# Mutating a nanobody against a Phyllobacteriaceae antitoxin protein

The target was the antitoxin Xre/MbcA/ParS-like toxin-binding domain-containing protein from Phyllobacteriaceae.

Target sequence: MTVRAETAVINSLKSSGFTLPEITRLVVSKRSLERRQQNREPLSATESDRALRLSRIHDHAVRVFGSAEKANRWLRKPSRALDGVVPLDLLASETGAHIVDSELHAIDHGMFA

Starting nanobody (numbered sequentially, not by an antibody scheme): QVQLVESGGGLVQAGASLRLSCAASGSFSGIRILSLGWYRQAPGKQRELVAAINNGNGYTNYADSVKGRFTISRDRAKNMVYLQMNSLKPEDTAVYYCNFAIIRGGRLVESWGQGTQVTVSS

Predicted structure:
Amino acid sequence: MTVRAETAVINSLKSSGFTLPEITRLVVSKRSLERRQQNREPLSATESDRALRLSRIHDHAVRVFGSAEKANRWLRKPSRALDGVVPLDLLASETGAHIVDSELHAIDHGMFA
Amino acid sequence: QVQLVESGGGLVQAGASLRLSCAASGSFSGIRILSLGWYRQAPGKQRELVAAINNGNGYTNYADSVKGRFTISRDRAKNMVYLQMNSLKPEDTAVYYCNFAIIRGGRLVESWGQGTQVTVSS
Repeated sequence: MTVRAETAVINSLKSSGFTLPEITRLVVSKRSLERRQQNREPLSATESDRALRLSRIHDHAVRVFGSAEKANRWLRKPSRALDGVVPLDLLASETGAHIVDSELHAIDHGMFA
Repeated sequence: QVQLVESGGGLVQAGASLRLSCAASGSFSGIRILSLGWYRQAPGKQRELVAAINNGNGYTNYADSVKGRFTISRDRAKNMVYLQMNSLKPEDTAVYYCNFAIIRGGRLVESWGQGTQVTVSS
């Protein structure tokens, strides 16, 4: 059973530079988040996995680019390597997250397709 | 059109090994495959990523539950992707799906095989 994260993790994502609209698109719907906060419930297992995914990818991007500012900029600009797709938009799925993770790896090691 | 066919599933005892294969057939002209992967779905559970490999550079990701036991690989010349599964556990029992991902129309598009059953008995 996957560990369920407290809703306080949303504040950590905000501190990393994710906006509330981005979080409600990628992690937990606005209605569900409001309900969980009001009832003091943790995120579901699925929502927790999505939150951890964003955190992990952001941490990787910071390591690659050397700063949160540069990492956040890269995540939100269309990527030529990804055929013009914005990397952040791929983080909605496990496969998309792998693709972003592999692009960060390629940038870090000078491996351009 | 690219089509995916999985093989290599079956019934095995705990501790055994299996190698799943996925053949990709059809025209790849004008198609840039970004990712090849294996997902699995056990009864009553959501489909989960098991392993993925970047088609260009070979970068891999694994689910924590399979790290050190499973290895994804590809043979680009034969258009094959493989999942070597060692030290199998009853918890690995699931239908295993091969997939690939491309970007089309500005969006990630995934294609899936039919699935192959893996059953691990104690």

Every statement about binding here rests on calculations from predicted structures, with nothing measured.

## Step 1: Ile103Leu + Gly106Phe

In the binder's CDR3, Ile103 rested against target Leu82, Asp83 and Val85, while Gly106 only grazed Val85. The pair was predicted to weaken binding greatly and was dropped. Leu103 kept only target Val85, and Phe106 lay against target Asp83 and Gly84. Leucine's different branching may have fitted less well, or the new ring may have crowded the loop.

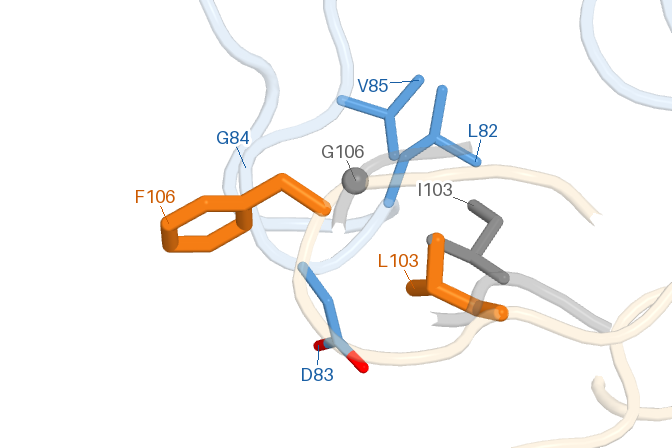
Ile103Leu + Gly106Phe by target Leu82 to Val85, with old side chains gray, new ones orange and target residues blue. The close-ups each come from a single predicted structure, whose polar contacts are dashed; the description keeps to bonds found in a majority of the models.

## Step 2: Arg32Lys + Tyr59Arg

Arg32 in CDR1 formed a salt bridge with target Asp83 and a hydrogen bond to the Ala81 backbone. Tyr59 in CDR2 touched target Asp101, Ser102 and His105. The calculation strongly disfavored these mutations. Lys32 kept the salt bridge without the backbone bond, and Arg59 paired with target Glu103. The pose shifted and framework hydrogen bonds were lost, probably outweighing the new charge pairing.

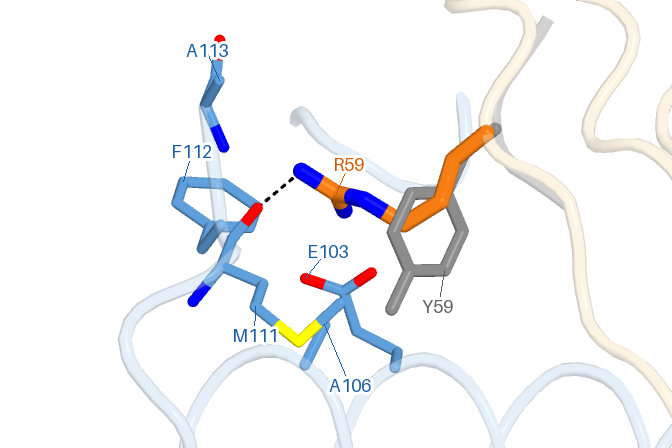
Tyr59Arg near target Glu103 and Ala106, with the old binder laid onto the new pose.

## Step 3: Asn54Asp + Leu108Trp

Asn54 in CDR2 hydrogen-bonded to target Ser102 and, through its backbone, to His98. Leu108 in CDR3 sat against target Leu90 and Thr95. The result was a predicted gain, and this design became the parent.

Asp54 preserved the asparagine's contacts, while Trp108 spread across target Val85, Leu90 and Gly96. Binder Asn99 and Glu110 gained hydrogen bonds to target Thr95 and Ser93, respectively. The broad indole plausibly suited this largely nonpolar patch, although neither mutation was tested alone.

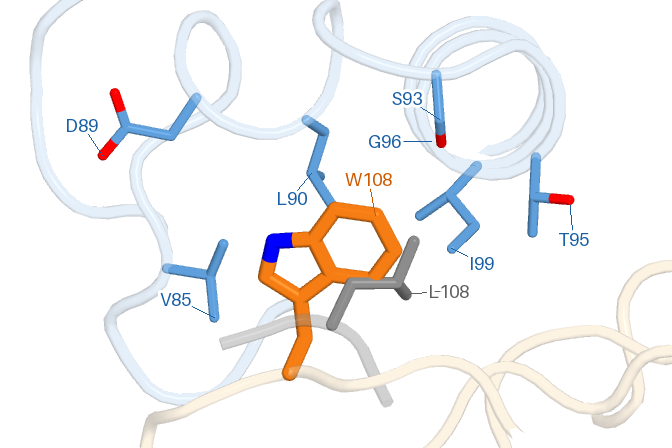
Leu108Trp among target residues including Val85, Leu90, Thr95 and Gly96.

## Step 4: Asn57Val

Asn57 in CDR2 touched target Met111, near the end of that chain. Valine was predicted to weaken binding and was not kept. It retained the Met111 contact and also reached target Ala113, so the contacts did not explain the loss. Possibly a β-branched residue suited the CDR2 turn less well than asparagine.

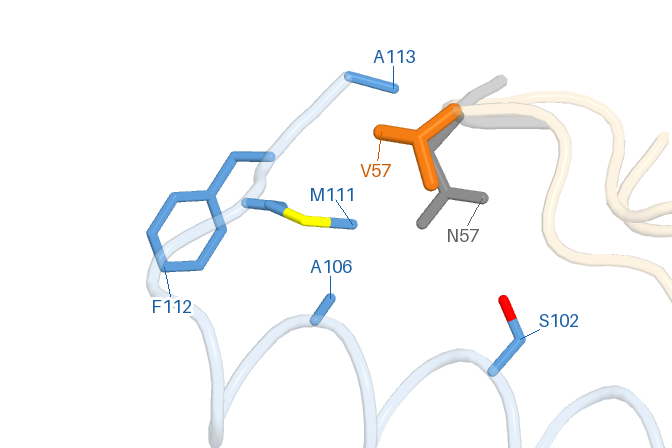
Asn57Val beside target Met111, Phe112 and Ala113.

## Step 5: Thr60Tyr

Thr60 in CDR2 made only marginal contact with target His98. Replacing it brought a large predicted loss. Tyr60 found no lasting partner, and binder Arg32 and Tyr39 lost their hydrogen bonds to the target backbone. The bulky ring seems to have acted indirectly, changing how the nanobody sat.

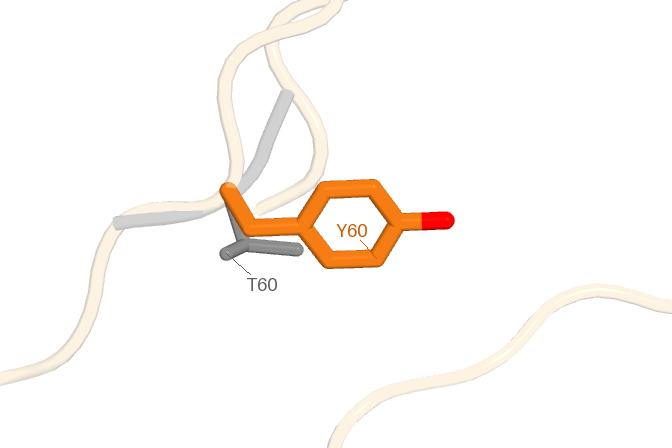
Thr60Tyr with the old binder laid onto the new pose and no target residue near enough to draw.

## Step 6: Tyr59Arg

In the parent, binder Tyr59 lay along a target helix, touching His98, Asp101, Ser102 and His105. On its own, arginine was strongly disfavored by the calculation. Arg59 hydrogen-bonded to target His105 but gave up the rest, and binder Asp54 lost its backbone bond to target His98. The flat ring probably covered this helix face in a way that a flexible, charged chain could not.

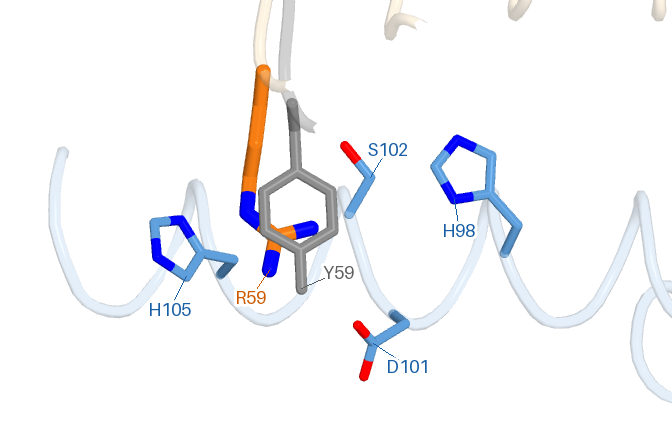
Tyr59Arg with target His98, Asp101, Ser102 and His105.

## Step 7: Gly106Ala + Glu110Ser

Within CDR3, Gly106 brushed target Asp83 and Val85, and Glu110 hydrogen-bonded to target Ser93 and Thr95. A large predicted loss followed. The complex could not be modelled reliably, so there were no new contacts to interpret. Serine may have been too short to replace the glutamate's bonds, but that is conjecture.

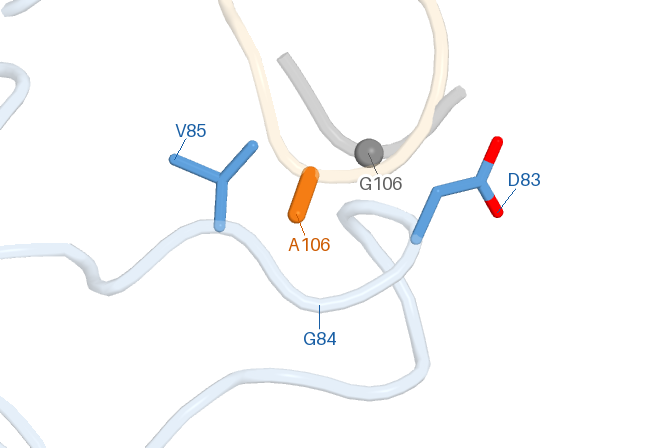
Gly106Ala near target Asp83, Gly84 and Val85.

## Step 8: Asn61Ser

Asn61 in CDR2 leaned on target His98 without hydrogen-bonding to it. Serine was predicted to strengthen binding and was carried forward. Ser61 kept the contact and added a hydrogen bond to the histidine, with no change in contacts elsewhere. The shorter side chain likely placed its hydroxyl at a better distance than the amide could manage.

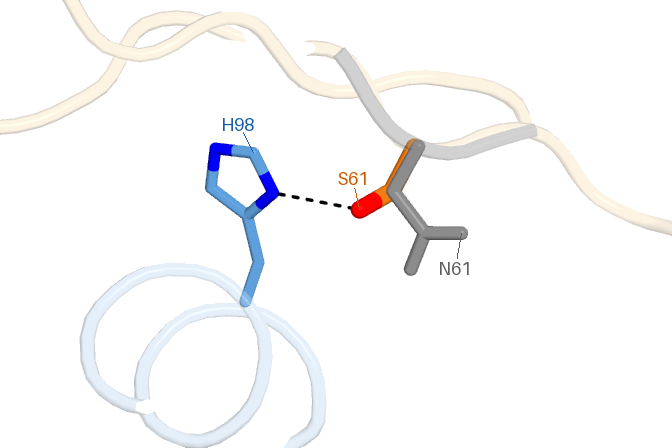
Asn61Ser next to target His98.

## Step 9: Asp54Phe + Ser61Thr

Both CDR2 residues hydrogen-bonded to target His98, Asp54 through its backbone, and Asp54 also bonded to target Ser102. The pair was predicted to weaken binding sharply. Phe54 touched target Ile99 and Ser102 without hydrogen bonds, and Thr61 had no persistent contact. Losing these polar links was a likely cause, though the blame could not be divided between the mutations.

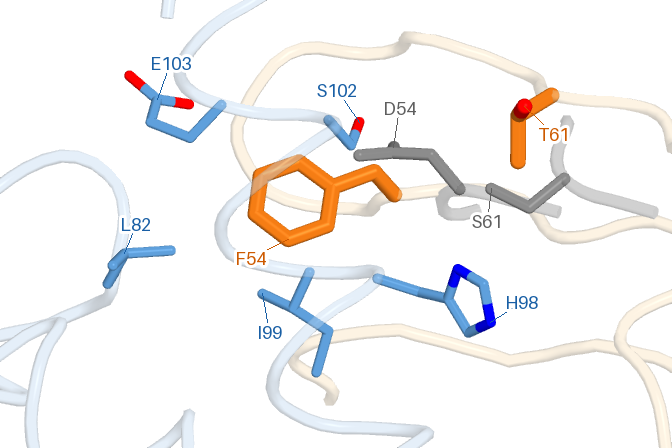
Asp54Phe + Ser61Thr around target His98, Ile99 and Ser102.

## Step 10: Ser35Leu + Thr60Ile

Ser35 in CDR1 sat against target Ile99, and Thr60 in CDR2 skimmed target His98. The calculation heavily disfavored the combination. Leu35 reached both His98 and Ile99, while Ile60 made no stable contact. Binder Asp54 and Tyr59 lost contacts with target His98, suggesting that added bulk at one or both sites had displaced CDR2.

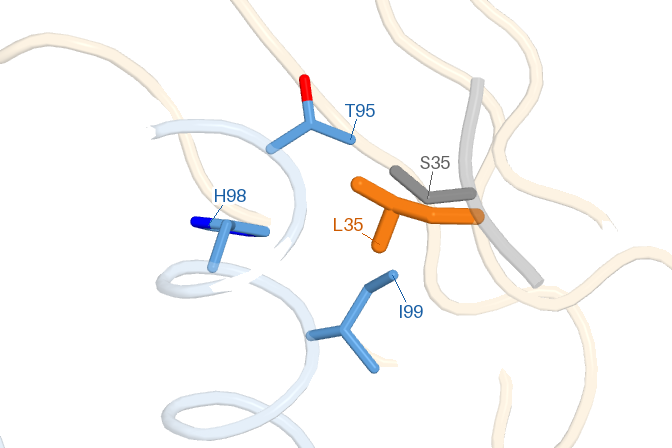
Ser35Leu facing target Thr95, His98 and Ile99.

## Step 11: Asp54Glu + Asn57Asp

In CDR2, Asp54 bonded to target His98 and Ser102, while Asn57 lightly touched target Ser102, Ala106 and Met111. The predicted loss was large, and no dependable binding pose emerged. A longer acid plus an extra negative charge might have been repelled by a target helix carrying Asp101 and Glu103, but there were no contacts to check this against.

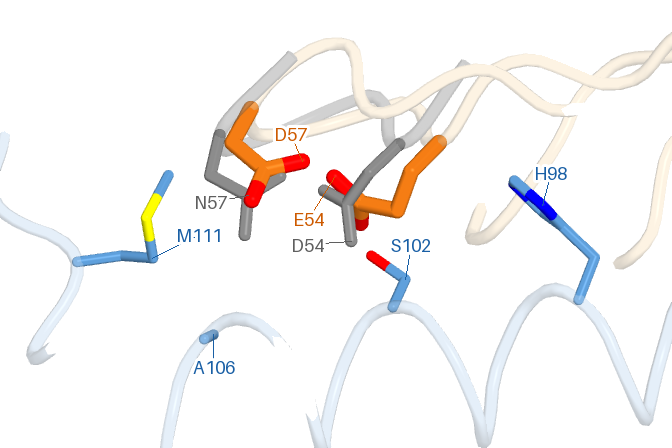
Asp54Glu + Asn57Asp with target His98, Ser102, Ala106 and Met111.

## Step 12: Ile102Met

Ile102 in CDR3 had no consistent contact with the target. Methionine was predicted to weaken binding greatly. It found no partner either, but binder Trp108 moved off target Val85 toward Thr95 and Ile99, and binder Glu110 lost its bond to target Thr95. The isoleucine may have supported the loop shape that positioned those residues.

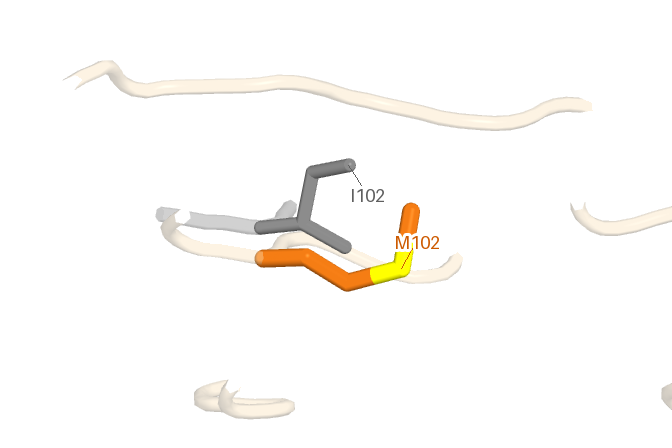
Ile102Met, with no target residue close enough to show.

## Step 13: Asn99Tyr

Asn99, at the base of CDR3, hydrogen-bonded to target Thr95. Tyrosine was disfavored by the calculation. The ring still touched the threonine, but the hydrogen bond was gone. A compact amide apparently matched this small polar partner better than a long aromatic side chain did.

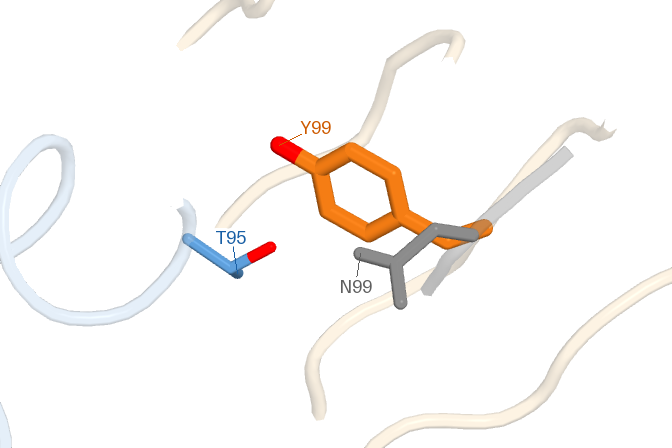
Asn99Tyr beside target Thr95.

## Step 14: Thr60Tyr

Binder Thr60, still at the fringe of target His98, was now mutated in the parent containing Ser61. This gave a large predicted loss, as in step 5. Tyr60 again engaged nothing steadily, binder Tyr39 lost its bond to the target Thr95 backbone, and binder Leu49 left target Glu94. The repeated framework changes supported an indirect effect on the pose.

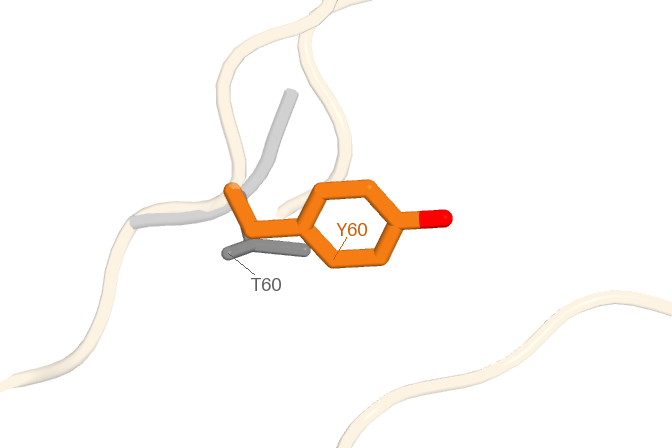
Thr60Tyr with the old binder superimposed on the new pose and no target residue in drawing range.

## Step 15: Gly106Lys + Trp108Leu

In CDR3, Gly106 grazed target Asp83 and Val85, and Trp108 covered target Val85, Leu90 and Gly96. Predicted binding was essentially unchanged, so the parent stayed. Lys106 made only glancing contacts, while Leu108 touched target Leu90 and Ile99. Either leucine was an adequate substitute, or a positive charge near target Asp83 offset the loss of the ring.

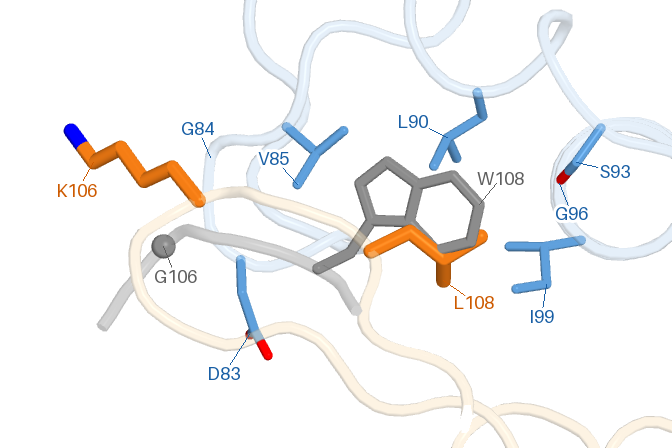
Gly106Lys + Trp108Leu near target Asp83, Val85, Leu90 and Ile99.

## Step 16: Ser35Gly + Gly106Arg

Ser35 in CDR1 contacted target Ile99, and Gly106 in CDR3 lay at the edge of target Asp83 and Val85. The calculation favored this pair, which became the new parent.

Neither new residue touched the target more than lightly. Elsewhere, binder Trp108 gained a hydrogen bond to the target Asp89 backbone, and binder Tyr59 took over from Asp54 in making a backbone bond to target His98. Glycine may have let the surfaces settle together, and arginine may have been attracted to target Asp83, but their contributions were not separated.

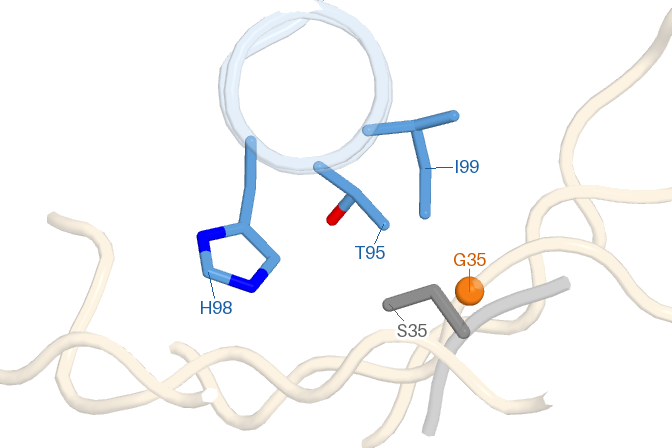
Ser35Gly opposite target Thr95, His98 and Ile99.

## Step 17: Arg107Met + Trp108Gln

Arg107 in CDR3 just reached target Val85, while neighboring Trp108 lay over target Val85, Asp89 and Leu90. The mutations were predicted to weaken binding severely. Met107 had no lasting contact, Gln108 kept only target Leu90, and binder Ile103 withdrew from target Leu82 and Asp83. A polar amide probably covered this patch less well than tryptophan or leucine, though removing the arginine's charge could also have mattered.

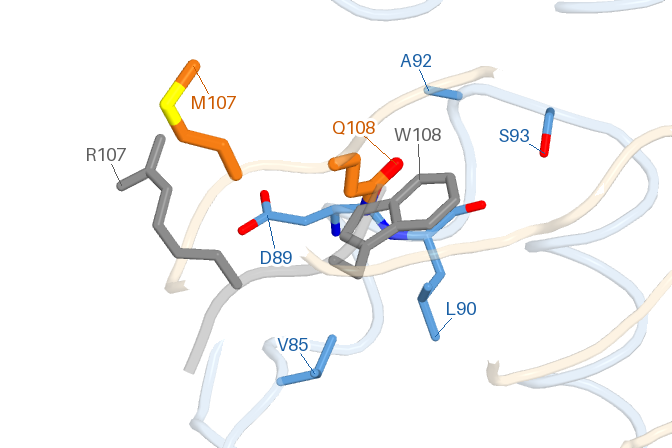
Arg107Met + Trp108Gln by target Val85, Asp89 and Leu90.

## Step 18: Ala52Asn

Ala52 in CDR2 was tucked against target His98. Asparagine produced a predicted loss. It kept that contact and added hydrogen bonds to target Thr95 and the Glu94 backbone, so the contacts alone gave no explanation. Stripping water from an amide in this tight space may have cost more than the bonds returned.

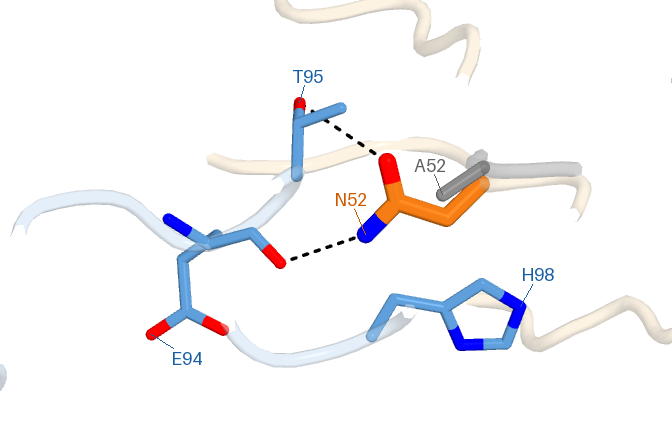
Ala52Asn with target Glu94, Thr95 and His98.

## Step 19: Gly35Asn + Ser61Asn

Gly35 in CDR1 skimmed target Thr95 and Ile99, and Ser61 in CDR2 hydrogen-bonded to target His98. The pair was strongly disfavored and was discarded. Asn35 pressed against target Ile99, Asn61 lacked the hydrogen bond, and binder Ala52 lost touch with target His98. Undoing step 8 probably contributed, perhaps along with crowding at position 35.

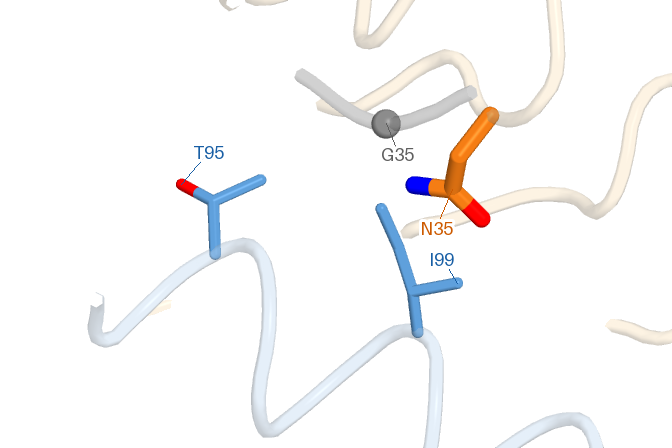
Gly35Asn near target Thr95 and Ile99.

## The resulting design

The best design came from step 16 and carried Ser35Gly + Asn54Asp + Asn61Ser + Gly106Arg + Leu108Trp. It was predicted to bind far better than the starting nanobody, and its interface was modelled with confidence.

Final sequence: QVQLVESGGGLVQAGASLRLSCAASGSFSGIRILGLGWYRQAPGKQRELVAAIDNGNGYTSYADSVKGRFTISRDRAKNMVYLQMNSLKPEDTAVYYCNFAIIRGRRWVESWGQGTQVTVSS

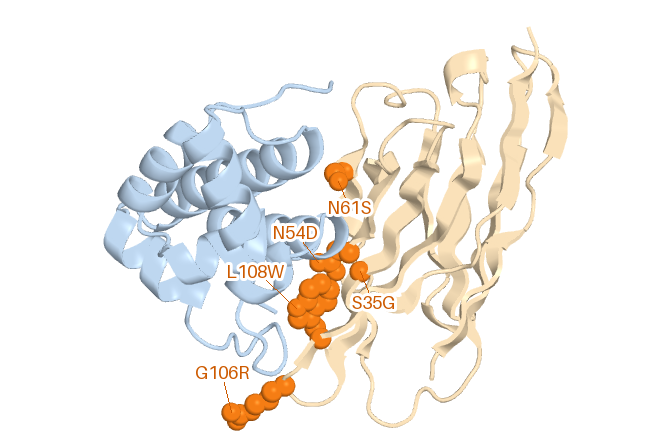
The whole final complex, with the target pale blue, the binder pale orange and side chains that differ from the start as orange spheres.

## What this target wants from a binder

Along the target helix from Glu94 to His105, the predictions favored compact side chains flanked by aromatic ones. Binder Ala52 and Ser61 met target His98, binder Asp54 and Asn57 bonded to target Ser102, and binder Asn99 and Tyr39 bonded to target Thr95. Binder Tyr59 covered the helix face. Single mutations supported the choices at 52, 57, 59, 61 and 99, whereas Gly35 and Asp54 were favored only within pairs.

Over target Ala81 to Leu90, the predictions favored hydrophobic cover from binder Ile103 and Trp108, although leucine at 108 was tolerated alongside Lys106. Binder Arg32 paired with target Asp83, and a positive residue at binder position 106 was compatible with that neighborhood. Further hydrogen bonds linked binder Glu110 to target Ser93, and binder Gln46 to target Thr46 and Asp49.

The calculation disfavored arginine at binder position 59, asparagine at 52, valine at 57 and tyrosine at 99. Larger residues at 35 and 54 also fared poorly, though only paired mutations tested them. Binder Thr60 and Ile102 were best left alone despite making little or no contact, probably because they helped hold the contacting residues in place.